Sequence changes in a minibinder against the Gene 61 protein of a Mycobacterium phage

Target, Gene 61 protein: MRRVLITGSRVWKDRTTVWDALADELHRSPYGLVVVHGGARGADDIADRWAWGMRQEGFNVTPELHRADWEWHGKKAGVLRNIEMVRAGADVCLAFPLGRSVGTRHCMREAQKAGIPVINFGDKP

Starting binder: MPSPSSSPAERFHRAYQRGQLSHAELVALLARFTEDEILRAYVAFIREGGREGQRAFRELLRALQ

The predicted pose of the binder on its target:
């Protein structure tokens, strides 16, 4: 199955951009799609709802959630979750940063270092 | 559970397939849909039309924004 890593702003509102990016990957994926995300608001939530909606309609789409453990890791939880998602592996990273989006851009850098292609649908650096 | 063909999203897709509504009329209907209804309509377009269904619905969503 093709693995798509989602990262993006918690205030991302443009669902069309997220939905179309995911649908494009699904069309490339004859054996199905895994949507890897961190369970945040914004881009993550849009992607998660898309994945469940496709799955309910019989598409081979599986959401894979990686929650940050704020209780155990405190301020580092988001960074550690991003590293965990990248280490789990992905065929592509779809990024939806707005403004500074420090966490999103961190995830993009981790993906790039791991050799995962990053497609940026949001604000440029 | 009601038949999928009876839902607003399924009726919307069927109206699109049959050419019953103009582009502007379709956009006006989507403007009244809940987010869940919009998602379900998007999925129906993908299911029935693949890439072409995706492109058609994207144009409707862009016009809605």
């Amino acid at each position: 199955m093709r693995r798509v890593l989602i990262t993006g702003s918690r205030v991302w509102k443009d669902r069309t951009t997220v939905w179309d990016a995911l649908a494009d990957e699904l069309h490339r994926s004859p054996y199905g799609l895994v949507v890897v995300h961190g369970g945040a608001r914004g881009a993550d939530d849009i992607a998660d709802r898309w994945a469940w909606g496709m799955r309910q309609e019989g598409f081979n789409v599986t959401p894979e959630l990686h929650r940050a453990d704020w209780e155990w890791h405190g301020k580092k939880a988001g960074v550690l979750r991003n590293i965990e998602m990248v280490r789990a592996g992905a065929d592509v990273c779809l990024a939806f940063p707005l403004g500074r989006s420090v966490g999103t851009r961190h995830c993009m850098r981790e993906a790039q270092k791991a050799g995962i292609p990053v497609i940026n649908f949001g604000d440029k650096p | 559970m009601p038949s999928p063909s009876s839902s607003p999203a399924e009726r919307f897709h069927r109206a699109y397939q049959r050419g019953q509504l103009s582009h502007a009329e379709l956009v006006a209907l989507l403007a009244r849909f809940t987010e869940d209804e919009i998602l379900r309509a998007y999925v129906a377009f993908i299911r029935e039309g693949g890439r072409e269904g995706q492109r058609a619905f994207r144009e409707l969503l862009r016009a809605l924004q």

All structures and effects described here are computed predictions, unverified by measurement.

Mutant 1. I38D+Y42W against the target: a large predicted impairment. In the parent sequence, both positions lie on binder helix 3, where Ile38 rests against target Arg15 and Trp19, and Tyr42 against target Trp19 and Trp50. The mutant cannot be placed reliably, so its contacts are unknown. A charge beside Trp19 and a bulkier ring at position 42 are both plausible liabilities.

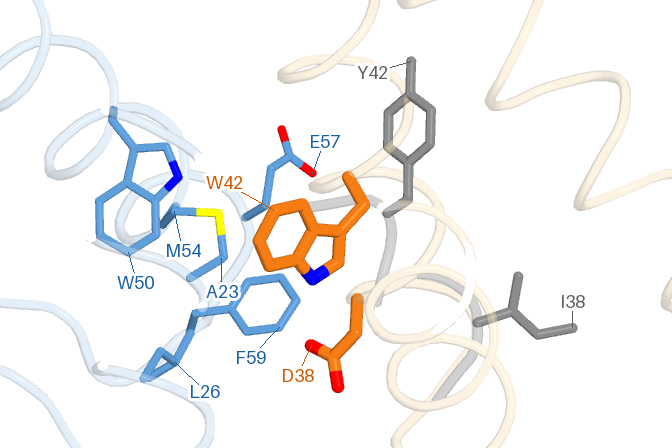
Y42W and I38D (old side chains gray, new orange), with the old binder overlaid on the new pose, near target Trp50, Met54 and Phe59 (blue). Each close-up shows one of several predicted models, with close polar atoms joined by dashes; the text goes by what most predictions agree on, which may be fewer bonds.

Mutant 2. R47N+Q65Y seems, in the model, to hurt binding severely. On binder helix 3, Asn47 still touches target Phe59 but loses the arginine's salt bridge and backbone hydrogen bond to target Glu57. At the binder's C terminus, Tyr65 hydrogen-bonds to target Arg15, whereas Gln65 reaches Asp14. Binder Arg40 also releases Glu57, and binder Tyr42 leaves target Trp50. Neither change can be blamed alone.

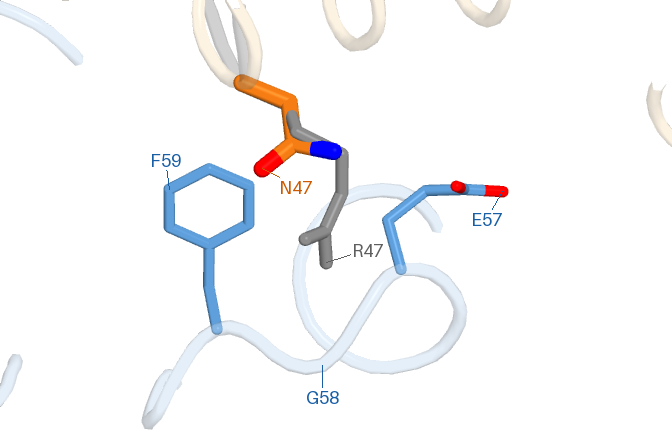
R47N beside target Glu57, Gly58 and Phe59.

Mutant 3. With R40N+Y42F+R47K on the binder, predicted affinity falls far below that of the parent sequence. These helix 3 changes replace the arginines that pair with target Glu57 and remove the hydroxyl of Tyr42, a residue that hydrogen-bonds to target Asp20 and the Trp19 backbone. The combined polar losses may be responsible, but no dependable binding geometry emerges to confirm this.

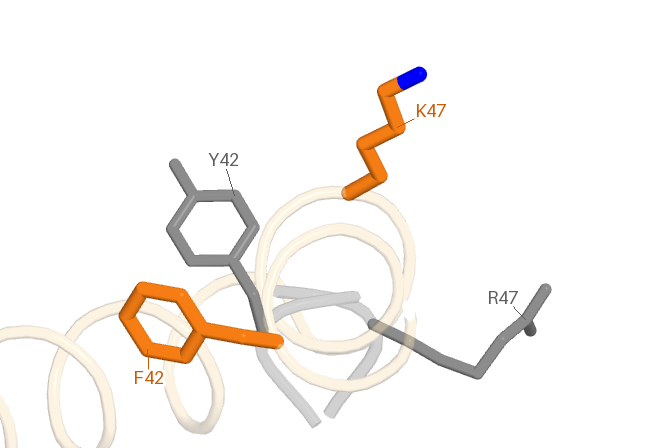
Y42F and R47K, with the old binder overlaid on the new pose and no target residue near enough to draw.

Mutant 4. Introduced into the binder, Y42N+V43H+Q65F gives a computed affinity that is severely compromised. Asn42 removes the ring facing the target tryptophans, His43 puts a larger, polar group where valine meets target Met54 and Glu57, and the Phe65 side chain cannot hydrogen-bond to target Asp14. Any of these could matter, as the mutant's placement is uncertain. The starting binder remains the parent sequence.

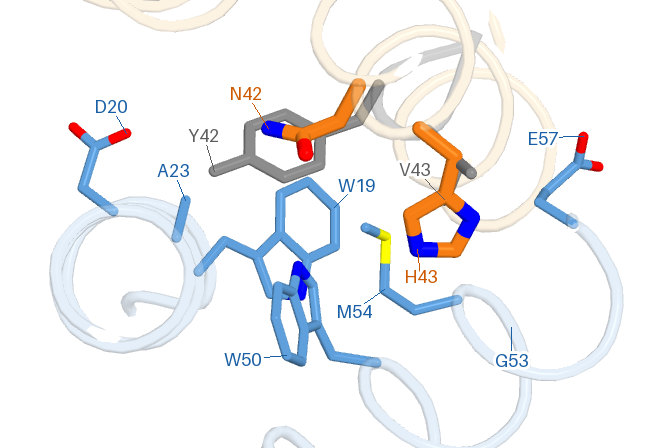
V43H and Y42N with target Trp19, Trp50, Met54 and Glu57.

Mutant 5. Y42H+Q65E against the target: a predicted improvement. Binder His42 stays against target Trp19 and exchanges the tyrosine's hydrogen bonds for one to target Trp50. Binder Glu65 gives up the hydrogen bond to target Asp14, now a nearby like charge, but forms a salt bridge with Arg15 and a hydrogen bond with Thr16. A compact polar ring may suit the tryptophans, and the new ion pair may outweigh the repulsion. Both changes enter the parent sequence.

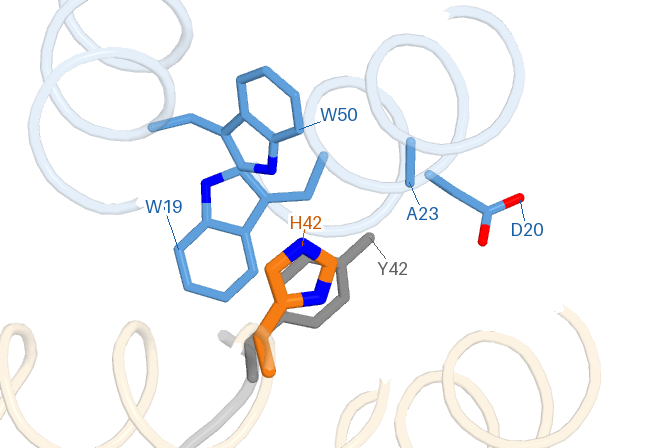
Y42H among target Trp19, Asp20, Ala23 and Trp50.

Mutant 6. L39I+R40Q+E48K seems binding-neutral in the model. On binder helix 3, Leu39 lies against target Trp19 and Trp50, while Ile39 keeps Trp19 and shifts to Arg49 and Gly53. Binder Gln40 only grazes target Glu57, losing the salt bridge, and position 48 has no lasting contact in either form. Binder His42 gains packing against Trp50, which may compensate. The changes are not kept.

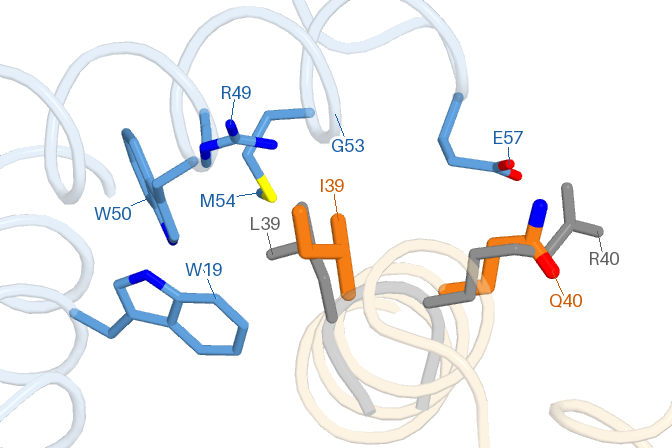
L39I and R40Q with target Trp19, Arg49, Trp50, Gly53 and Glu57.

Mutant 7. With R47N+Q54Y on the binder, predicted affinity roughly matches that of the parent sequence. Binder positions 47 and 40 again lose their hold on target Glu57. On helix 4, Gln54 hydrogen-bonds to target Asp20, Asp24 and His27, whereas Tyr54 bonds only to Asp24 and lies against it and Ala23. Binder Arg55 gains a salt bridge to Asp24. Either the new contacts offset the losses or the Glu57 links are dispensable here. Neither change is kept.

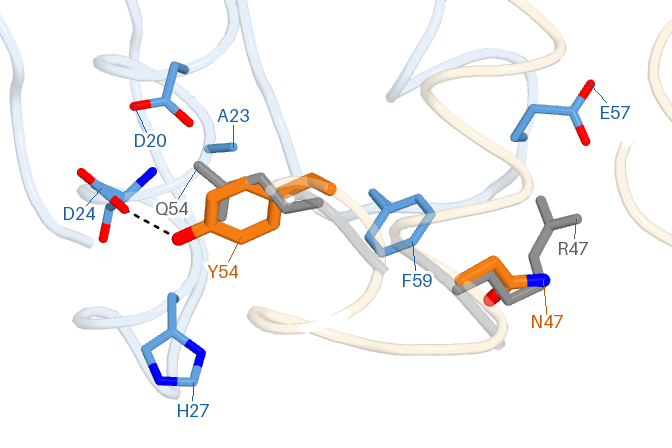
Q54Y and R47N with target Asp20, Asp24, His27, Glu57 and Phe59.

Mutant 8. Introduced into the binder, V43L+R62T gives a lower computed affinity. Leu43 retains target Met54 and Glu57 but trades Phe59 for Gly53, and binder Ile46 also loses Phe59. On helix 4, Arg62 pairs with target Asp14, leans on Thr16 and hydrogen-bonds to Thr17, while the short Thr62 makes no stable contact. Crowding at position 43 and lost reach and charge at 62 could each contribute.

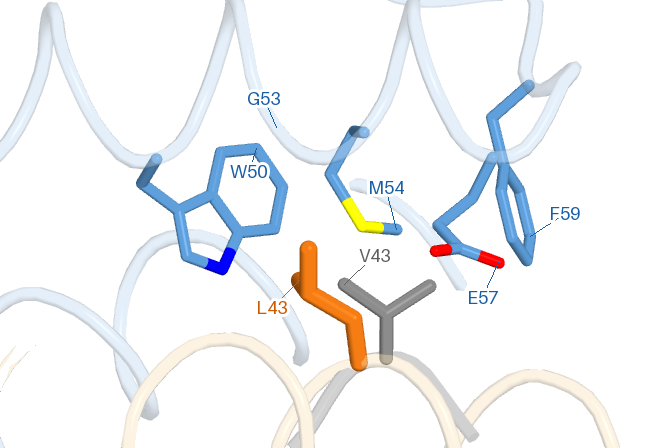
V43L beside target Gly53, Met54, Glu57 and Phe59.

Mutant 9. F12L+H13A against the target: no appreciable predicted effect. Both positions lie on binder helix 1 and make no sustained target contact before or after, which probably explains the tolerance. Binder Ile38 loses its packing against target Arg15 at no evident cost. The parent sequence is unchanged.

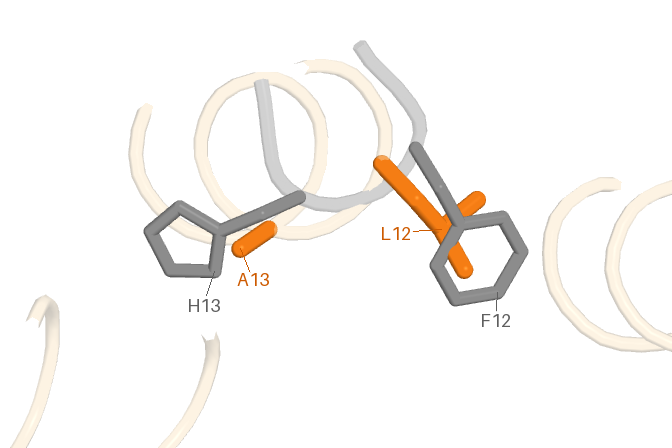
F12L and H13A, with no target residue close enough to show.

Mutant 10. A24D+L39I seems, in the model, to hurt binding slightly. Position 24, on binder helix 2, stays out of the interface. Ile39 holds target Trp19 but loses Trp50, against which binder His42 now packs, and binder Glu35 switches its salt bridge from target Arg15 to Arg49. The β-branched isoleucine may fit less well here, although an indirect effect of binder Asp24 is possible.

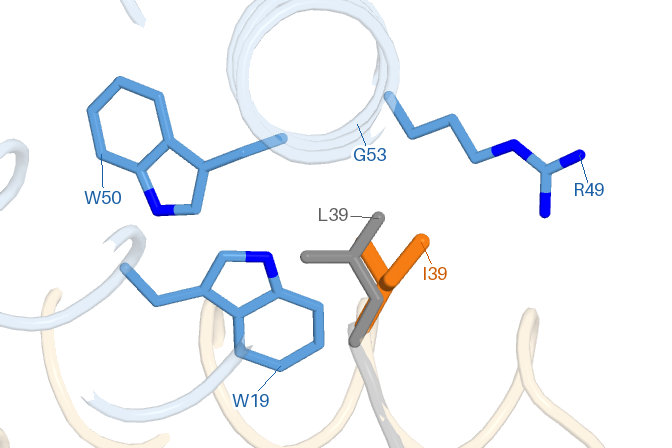
L39I with target Trp19, Arg49, Trp50 and Gly53.

Mutant 11. With L39I+R51P on the binder, predicted affinity decreases relative to the parent sequence. Ile39 again leaves target Trp50, touching Trp19 and Arg49. Binder Pro51 preserves the contact with target His27 and removes a positive charge near target Arg28. That relief should be favorable, but proline may disturb helix 4, and its effect cannot be separated from that of Ile39.

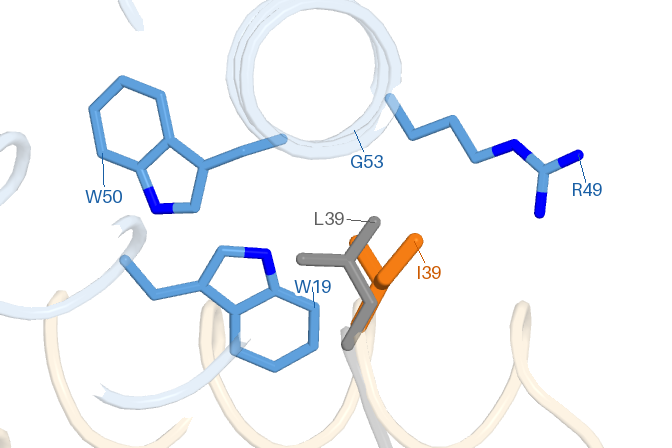
L39I near target Trp19, Arg49, Trp50 and Gly53.

Mutant 12. Introduced into the binder, R40Q+R47K gives a computed affinity that is slightly improved. Gln40 gives up the salt bridge to target Glu57. Lys47 reproduces the arginine's interactions, pairing with Glu57, hydrogen-bonding to its backbone and resting on target Phe59. The contacts do not explain the gain, though they suggest that position 40 needs no charge. Both changes are carried forward.

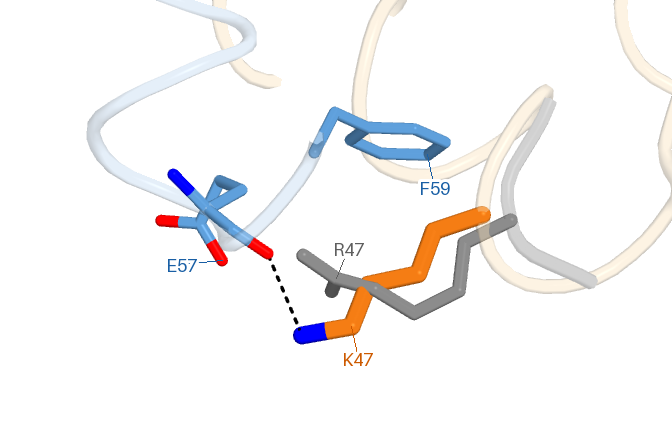
R47K beside target Glu57 and Phe59.

Mutant 13. L29R+I38Q against the target: predicted to be about neutral. Position 29, on binder helix 2, has no steady partner. Gln38 replaces the isoleucine's packing against target Arg15 and Trp19 with a hydrogen bond to Arg15. This may help balance the loss of salt bridges from binder Glu35 to Arg15 and from binder Arg58 to target Asp20. The pair is not kept.

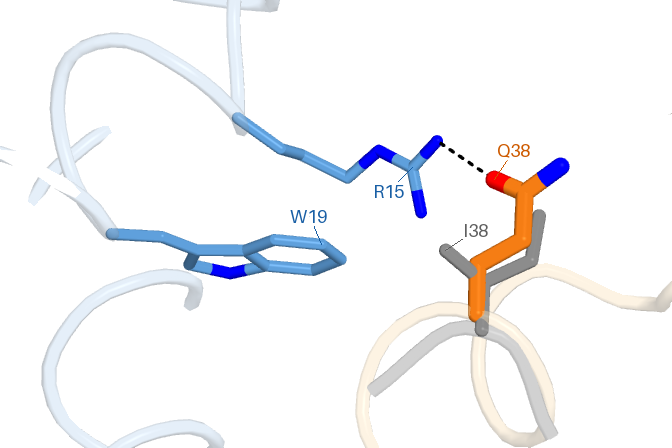
I38Q beside target Arg15 and Trp19.

Mutant 14. L39I+K47R seems, in the model, to hurt binding. Ile39 exchanges target Trp50 for Gly53, and binder Glu35 moves from target Arg15 to Arg49. The restored Arg47 reaches target Phe59 and the Glu57 backbone but lacks the lysine's salt bridge. New contacts from binder Gln40 to Glu57 apparently fail to make up the difference.

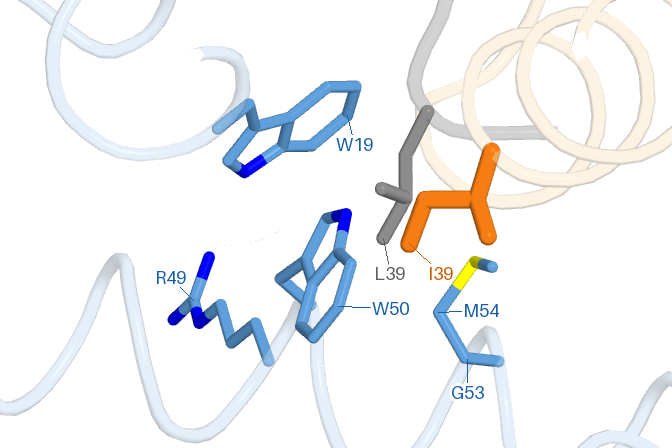
L39I among target Trp19, Arg49, Trp50, Gly53 and Met54.

Mutant 15. With Q54K+R62F on the binder, predicted affinity drops below that of the parent sequence. Lys54 forms salt bridges with target Asp20 and Asp24 in place of the glutamine's hydrogen-bond network, which extends to His27. Phe62 keeps only the packing against target Thr16, and binder Glu65 loses its salt bridge to target Arg15. A nonpolar ring probably suits this polar patch poorly, although Lys54 may share the cost.

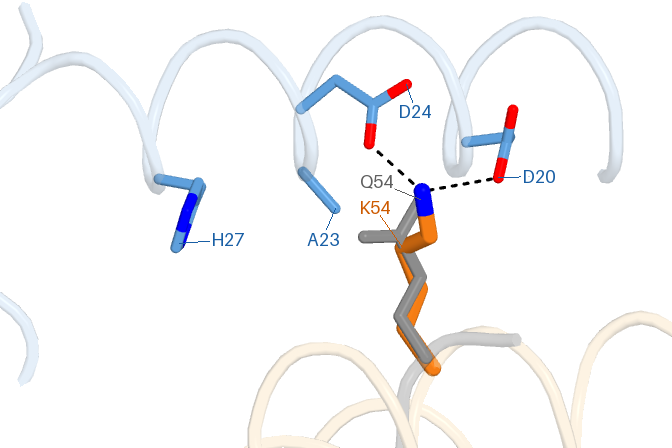
Q54K with target Asp20, Ala23, Asp24 and His27.

Mutant 16. Introduced into the binder, I38Q+L39I+V43A gives an improved computed affinity. Gln38 hydrogen-bonds to target Arg15 while staying against Trp19. Ile39 now reaches target Gly53 without surrendering Trp19 or Trp50, and Ala43 retains the valine's target partners Met54, Glu57 and Phe59. Binder Glu35 adds contact with Trp19 and a salt bridge to target Arg49, although binder Lys47 loses its salt bridge to Glu57. The smaller alanine may let helix 3 settle so that isoleucine fits, but no mutant tests it alone. All three changes join the parent sequence.

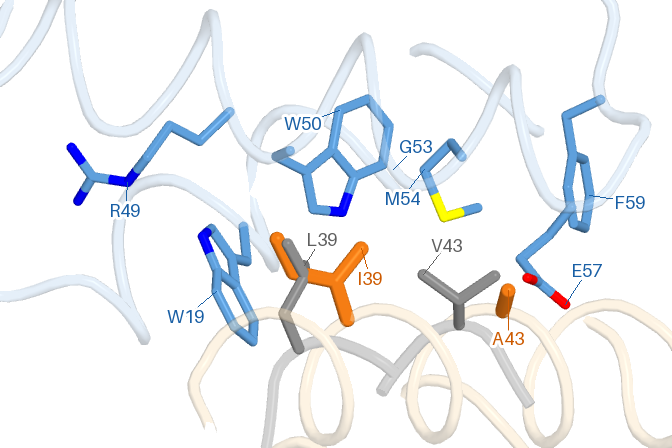
L39I and V43A with target Trp19, Trp50, Gly53, Met54 and Phe59.

Mutant 17. R62T+L64W against the target: a predicted impairment. On binder helix 4, Trp64 lies against target Arg15, which leucine only brushes. Thr62, however, loses target Asp14 and Thr17 and scarcely reaches Thr16. Binder Glu65 no longer pairs with Arg15, and binder Phe57 leaves target Trp19. The added packing seems insufficient to cover these losses, and the changes are not kept.

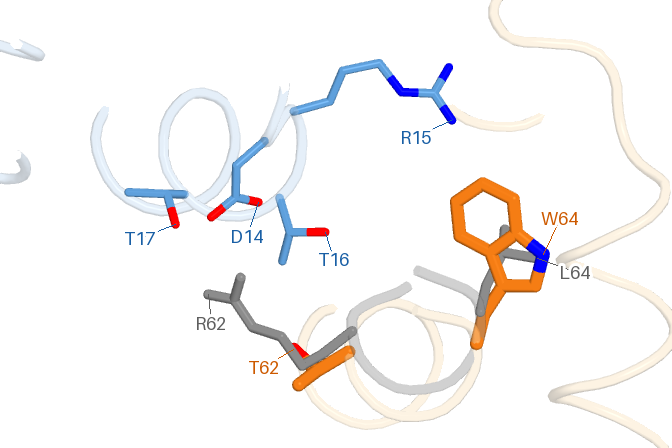
R62T and L64W with target Asp14, Arg15, Thr16 and Thr17.

The best design overall is mutant 16, which carries I38Q+L39I+R40Q+Y42H+V43A+R47K+Q65E. Its interface is confidently modelled, and it is predicted to bind far better than the starting binder.

Final binder: MPSPSSSPAERFHRAYQRGQLSHAELVALLARFTEDEQIQAHAAFIKEGGREGQRAFRELLRALE

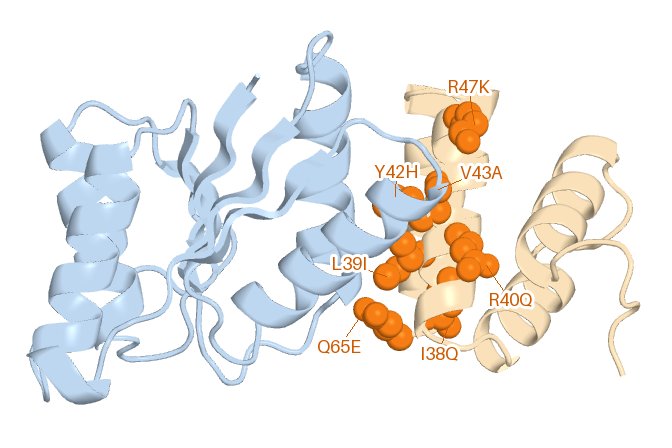
The final complex, with the target pale blue, the binder pale orange and the side chains that differ from the start as orange spheres.

The predictions favor a binder whose helix 3 covers target Trp19, Trp50, Met54 and Phe59 with side chains of modest size. The preferred combination is a hydrogen-bonding Gln38, an aliphatic residue at 39 that touches both tryptophans, a compact polar ring in His42, and a small Ala43. Binder Lys47 reaches target Phe59 and the Glu57 backbone, while position 40 can be neutral. Acidic binder residues at 35 and 65 complement target Arg15, with Glu35 also engaging target Arg49.

Along helix 4, the predictions favor polar partners for the target's acidic residues: a hydrogen-bonding side chain at 54 (glutamine, with tyrosine tolerated alongside R47N) for target Asp24, Arg58 for target Asp20, and Arg62 for target Asp14. Every mutant that replaces Arg62 fares worse. Other binder choices to avoid are aspartate at 38, tryptophan, phenylalanine or asparagine at 42, larger residues at 43, proline at 51 and aromatic residues at 65, while Ile39 appears in an improved design only with Gln38 and Ala43. Because every mutant combines changes, these preferences are inferred from combinations and may not hold singly.